# Fitting a nanobody to a recombinase-like domain

The target was a recombinase-like domain-containing protein from Alphaproteobacteria, possibly just one domain of it. The site was a surface of helices and neighbouring loops, mixing hydrophobic side chains with polar groups.

Target sequence: MTHPLAGIDYPRQCRDWEETPYTKALGDALESLFDRSVHDLDGIVAGLNEAGVTPPDGGRWTAETFQAEMARLGA

Starting nanobody (VHH): QVQLQESGGGLVQAGGSLRLSCAASGSDISHYILGWYRQAPGKQRELVAHSVNSRMTIYADSVKGRFTISRDNAKNTVYLQMNSLKPEDTAVYYCNAIDLDETGGNSGYWGQGTQVTVSS

Predicted structure:
């Protein structure tokens, strides 16, 4: 499906994978955190948990699970 | 500890393009979230873009479709390609890095900034 801005490939520019409800929620939450000047790993983890974005295995984010998930999604 | 040095800023006319570079030293950036922020006079620093990993990038709405962040892990460098520049893009641009292997509040690093000025 072609994004409405087909002349500019916004989905590919922002996220180079198939968008799912999970990856959209994660990306949106990360964007919000960075807009609020969150600039460290502990802040990212706290912010994701406060936003209610859960990791794929359920539960709460930790520095370890966030690092692992970023590596997985970037593979 | 990583140290970040921006370059590539300058004066450009509206509609023009610039490519900013941020060279990292002291650490391999492959496990970092890398980004660009900017601060115009009298305003708070704002997000421009982050490269979260090789497949996930975040852009501020004001720059989507005009700016592209990229990274070259082999050269330990992150770039910001800025096209269709507007006067409101005028700011000091800062490189940011977040070390995903570091906890305890010392995981974020900043460069010293490079000035971008867009004339009408």

Numbering is sequential along each chain and follows no antibody scheme. Every structure and outcome here was computed, and none was measured. Each trial mutated the best design so far, called the template.

## CDR2 and CDR3 across the site

Trial 1 combined Y59S in CDR2 with L100Y in CDR3. Y59 had rested on the target's Q13, and L100 on its F66 and M70. Against the template, the pair was computed to be negative for binding. The variant could not be placed reliably. Tyrosine may have been too bulky for that hydrophobic patch, though Y59S could also have contributed.

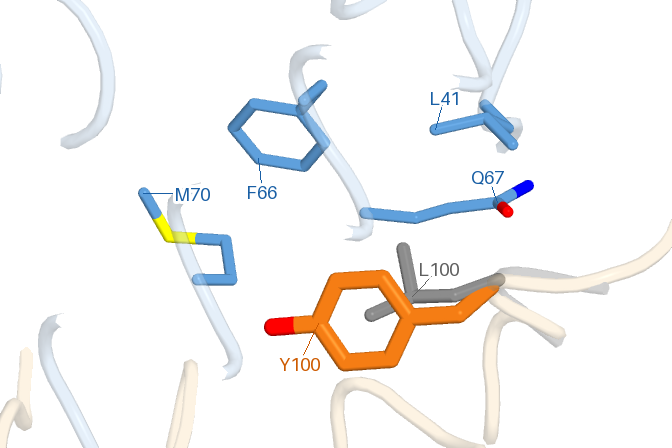
L100Y beside target L41, F66, Q67 and M70, with the old side chain gray, the new one orange and target residues blue. Dashes in these pictures mark polar contacts in a single prediction; some don't hold up in repeat predictions, and the text doesn't count them.

Trial 2 made R55P in CDR2 and D99W in CDR3. R55 had hydrogen-bonded to the backbone of target D16 and A75 and touched G74, while D99 grazed target L41. Together they were a predicted setback. P55 lay against target D16 and W17, and W99 still only grazed L41. Despite small gains elsewhere, binder N53, S54 and T57 lost hydrogen bonds to the target's backbone, perhaps because proline reshaped the loop.

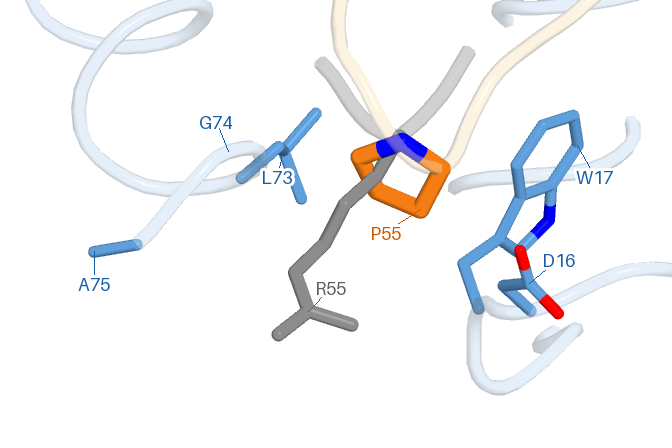
R55P with target D16, W17, L73, G74 and A75.

Trial 3 changed CDR3 with I98L and S107R. I98 had sat among target F34, H39, D40 and L41, and S107 had hydrogen-bonded to that L41's backbone. With both in place, the template was expected to remain the better binder. No dependable pose emerged. Leucine's different branching, or arginine's length, may have spoiled a close fit.

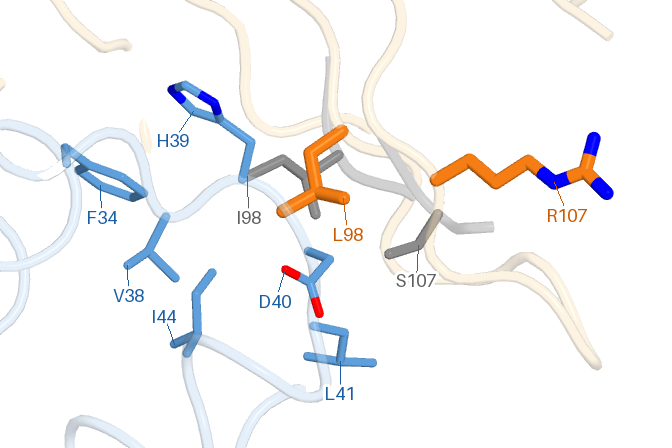
I98L and S107R with target F34, H39, D40, L41 and I44.

Trial 4 tried E102D and G104L, at CDR3 positions that only brushed target L41 and D42, respectively. The computed result was roughly flat for binding, and the template stayed. D102 still brushed L41, L104 found no steady partner, and binder G65 lost a hydrogen bond to target Q13. Both side chains probably mattered little here.

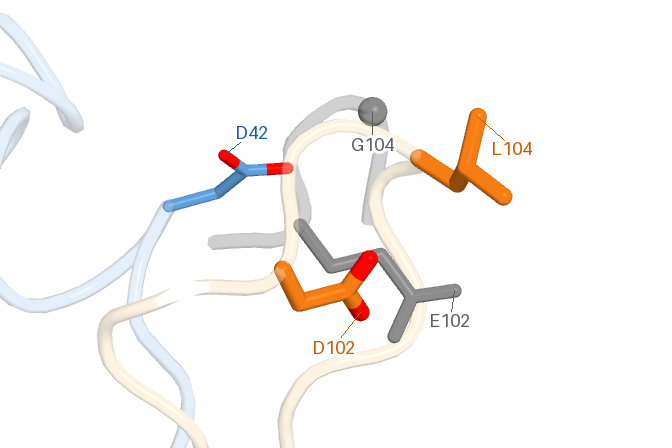
E102D and G104L near target D42.

## Positions 58 and 59 and the CDR3 loop

Trial 5 paired I58F in CDR2 with G105V in CDR3. I58 had nestled against target L30, E31 and F34, while G105 skimmed target D42. The pair was a modelled setback, with no trustworthy placement on the target. Valine may have restricted a turn that glycine allowed, but the two effects could not be separated.

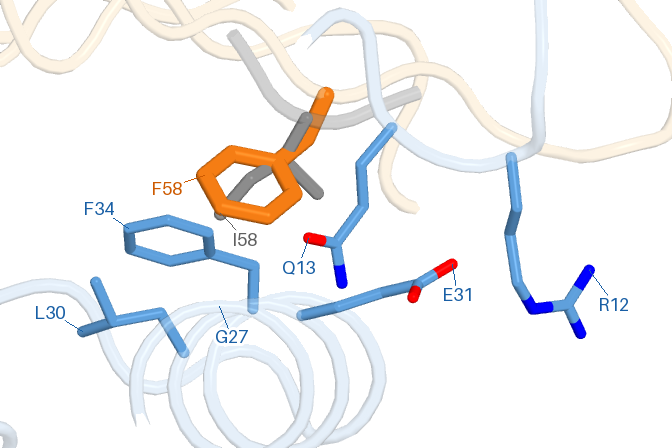
I58F with target G27, L30, E31 and F34.

Trial 6 made I58Y and L100K, replacing the isoleucine against target L30, E31 and F34 and the leucine against target F66 and M70. The template was predicted to be by far the better binder. The variant's position was uncertain. A likely cost was lysine's charge, which would be poorly compensated on a hydrophobic patch.

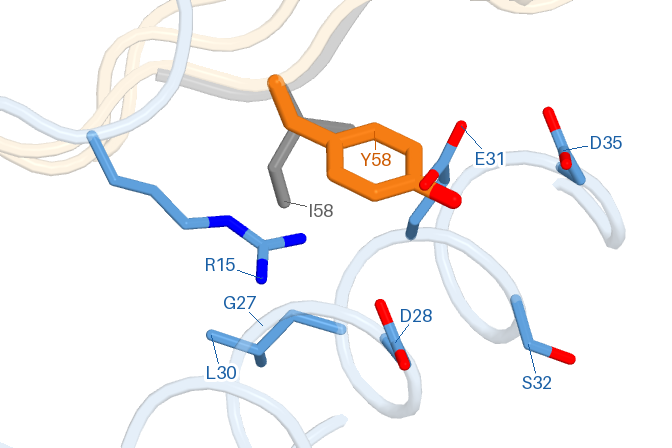
I58Y, laid onto the earlier design's pose, with target G27, L30, E31 and D35.

Trial 7 introduced Y59L and L100S, at the residues touching target Q13 and the target's F66–M70 patch, respectively. Compared with the template, they were computed to be negative for binding, and the pose was unresolved. Serine would cover little of that patch. Tyrosine, lysine and serine had now each accompanied a decline at position 100, suggesting that leucine suited it, though none was tried alone.

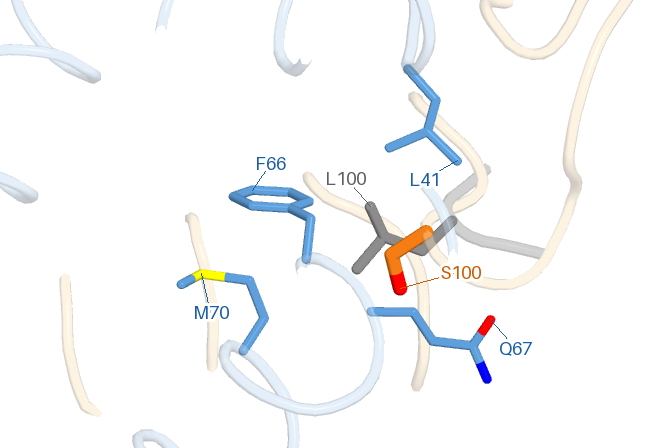
L100S with target L41, F66, Q67 and M70.

## The tip of CDR2 and the middle of CDR3

Trial 8 made S54D and R55L. S54 had hydrogen-bonded to the backbone of target G74, and R55 to that of target D16 and A75. The pair was a predicted improvement and became the template. D54 only grazed G74, while L55 packed against it. The old hydrogen bonds disappeared, as did contacts from binder T57, Y59 and G65 to target C14 and Q13. The contacts did not explain the gain, but those bonds were evidently dispensable.

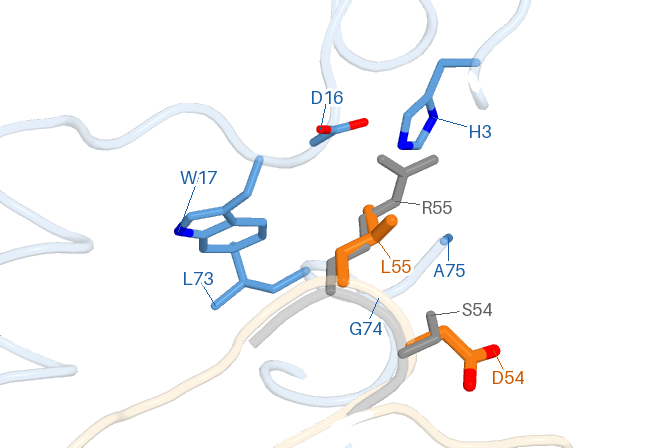
R55L and S54D with target D16, W17, L73, G74 and A75.

Trial 9 combined N53S with D101R. N53 had hydrogen-bonded to the backbone of target M70 and leaned on G74, and D101 had hydrogen-bonded to target Q67. The template was expected to bind far better than this variant, which had no reliable pose. Serine may have been too short to reach M70, although the charge reversal at 101 was another suspect.

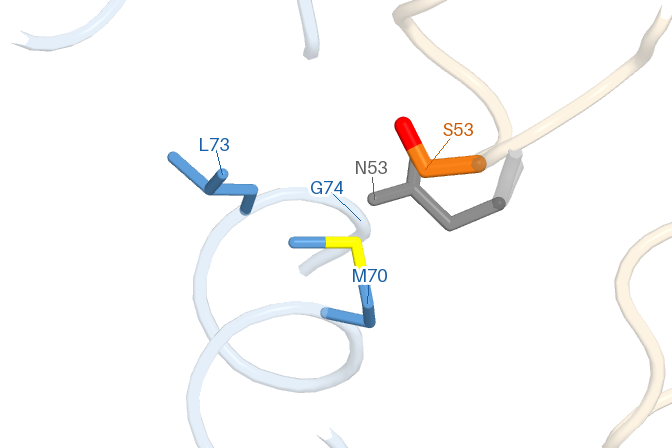
N53S with target M70, L73 and G74.

Trial 10 made I98T and E102M. In this template, I98 lay against target H39 and D40, and E102 skimmed target L41. The computed outcome was strongly negative for binding, with no convincing complex. Threonine kept isoleucine's branching but was smaller and polar. Alongside trial 3, this hinted that position 98 needed both the right shape and a nonpolar surface.

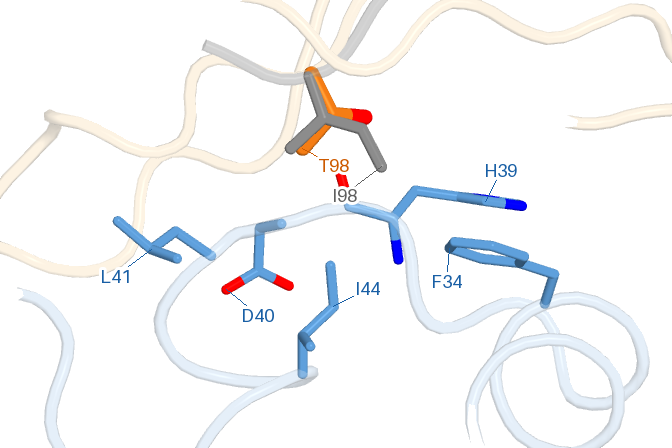
I98T, laid onto the earlier design's pose, with target F34, H39, D40, L41 and I44.

Trial 11 paired N53S with D54F, changing the asparagine bonded to target M70 and the aspartate at the edge of target G74. This was a large predicted setback, and the binder could not be positioned with confidence. Its shared mutation with trial 9 pointed toward N53S, without clearing the bulky phenylalanine.

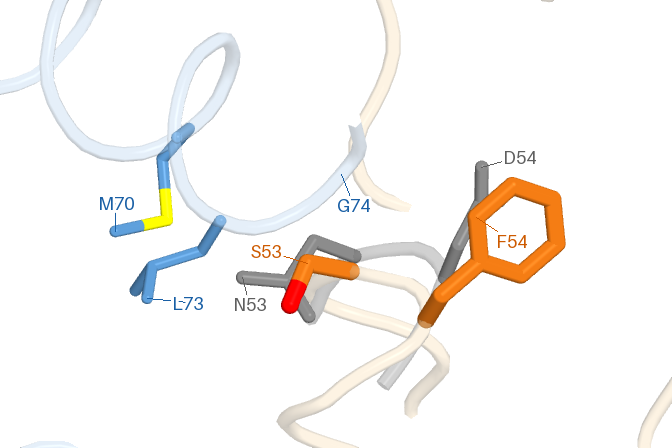
N53S and D54F with target M70, L73 and G74.

Trial 12 made D101L and T103S in CDR3. D101 had hydrogen-bonded to target Q67, while T103 lightly touched target L41, D42 and A63. With these mutations, the template was outperformed in the prediction, and both were carried forward. L101 packed against Q67, and S103 stayed peripheral. New contacts also joined binder L100 to target Q67, I98 to target L41, and L55 to target R15. CDR3 may have settled more closely, though neither mutation could be credited alone.

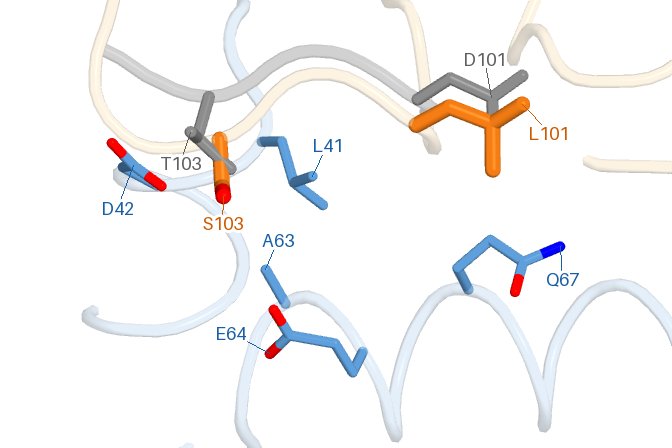
T103S and D101L with target L41, D42, A63, E64 and Q67.

Trial 13 tried N53D and S103F. N53 had bonded to target M70, and S103 had brushed target L41, D42, A63 and E64. Against the template, the pair was computed to be strongly negative for binding, and no clear pose was found. Aspartate resembles asparagine in size but cannot donate a side-chain hydrogen bond to a backbone carbonyl. That plausibly mattered, although F103 might also have crowded the site.

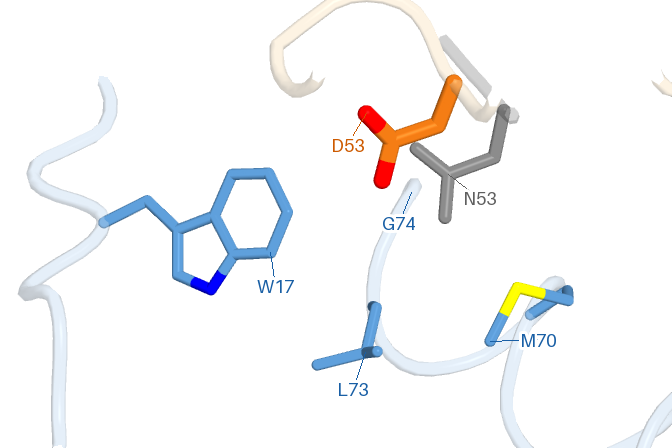
N53D with target W17, M70, L73 and G74.

## Along the length of CDR2

Trial 14 combined V52P with I58Y. V52 had rested on target M70, and I58 on target L30, E31 and F34. They were a predicted improvement and formed the next template. P52 kept the M70 contact, while Y58 lay against target W17 and G27 and hydrogen-bonded to the backbone of target T23.

Binder L47, H50 and M56 gained contacts with target E31, L30 and T23, respectively, though I98 lost target L41. Binder D61 also no longer sat close to the like-charged target E31. Tyrosine's reach probably helped, and proline may have steadied the loop. The contrast with trial 6 suggested that L100K had been the problem there, or that Y58 depended on the intervening mutations.

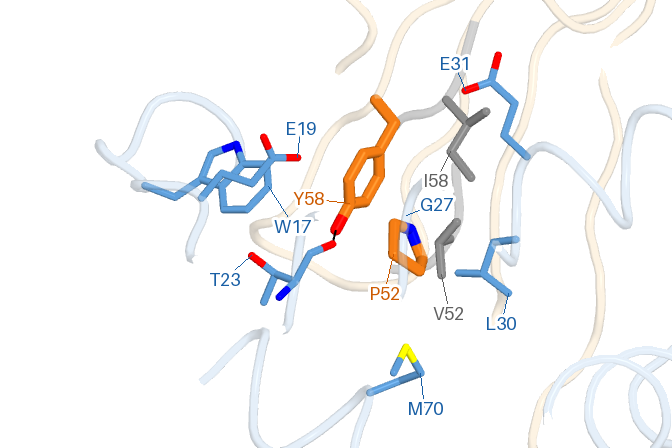
I58Y and V52P with target W17, T23, G27, L30, E31 and M70.

Trial 15 made D54R and L101T. D54 had grazed target R12, Q13, R15 and G74, and L101 had packed against target Q67. The modelled change was about neutral, so the template was kept. R54 skimmed target G74 and A75, T101 only brushed Q67, and binder L55 lost target R15. Neither the charge at 54 nor the packing at 101 appeared essential.

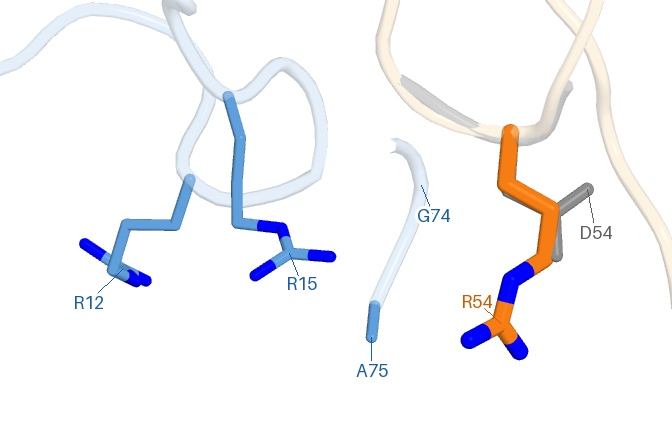
D54R with target R12, R15, G74 and A75.

Trial 16 introduced L55W and Y58F. L55 had sat against target R15, W17 and G74, and Y58 had touched target W17 and G27 while bonding to T23. The template was predicted to remain much the better binder. W55 kept R15 and G74 but lost W17. F58 kept its packing but lacked the hydroxyl for the T23 bond. Either loss could have driven the decline.

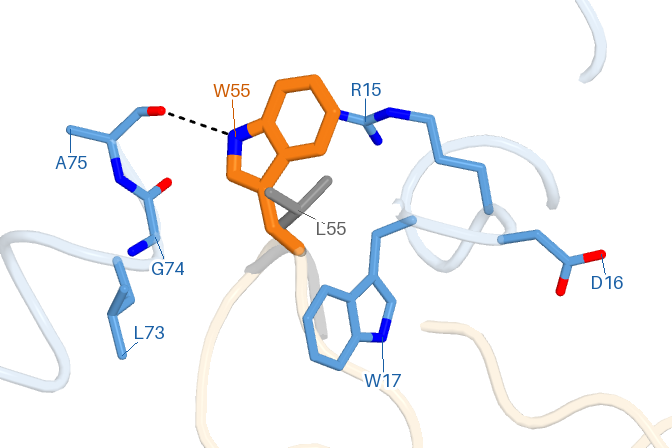
L55W with target R15, D16, W17, L73, G74 and A75.

## The whole interface

The best design came from trial 14 and carried V52P, S54D, R55L, I58Y, D101L and T103S. It was predicted to bind far better than the starting nanobody, with a confidently modelled interface.

Final sequence: QVQLQESGGGLVQAGGSLRLSCAASGSDISHYILGWYRQAPGKQRELVAHSPNDLMTYYADSVKGRFTISRDNAKNTVYLQMNSLKPEDTAVYYCNAIDLLESGGNSGYWGQGTQVTVSS

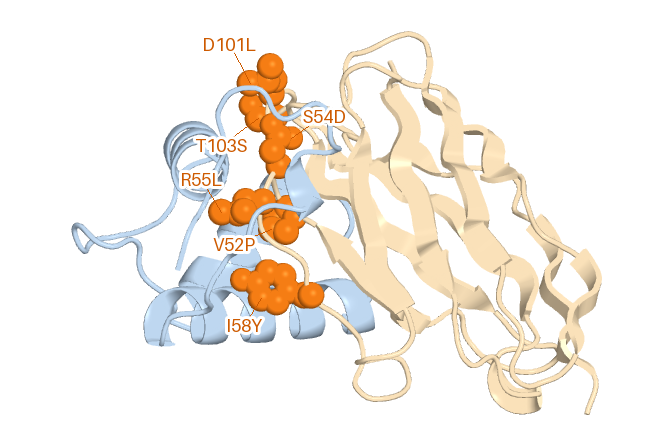
The final complex, with the target pale blue, the binder pale orange and side chains that differ from the start as orange spheres.

The predictions favored nonpolar cover for the target's helices: binder I98 against target F34, H39, D40 and I44, and binder L100 against target F66, Q67 and M70. The unmutated binder residues I33, L47 and H50 also gathered around target F34, while Y37 and W110 met target H39.

In CDR2, they favored P52 on target M70, leucine at 55 and tyrosine at 58 beside target W17, and side chains able to hydrogen-bond to the target's backbone: binder N53 to M70 and Y58 to T23. Binder positions 54, 101, 102 and 104 looked more tolerant.

Because mutations always came in pairs, the cautions are inferences. The predictions argued against replacing N53 with serine or aspartate, reshaping I98, putting polar or aromatic residues at 100, placing proline or tryptophan at 55, and removing the hydroxyl from Y58.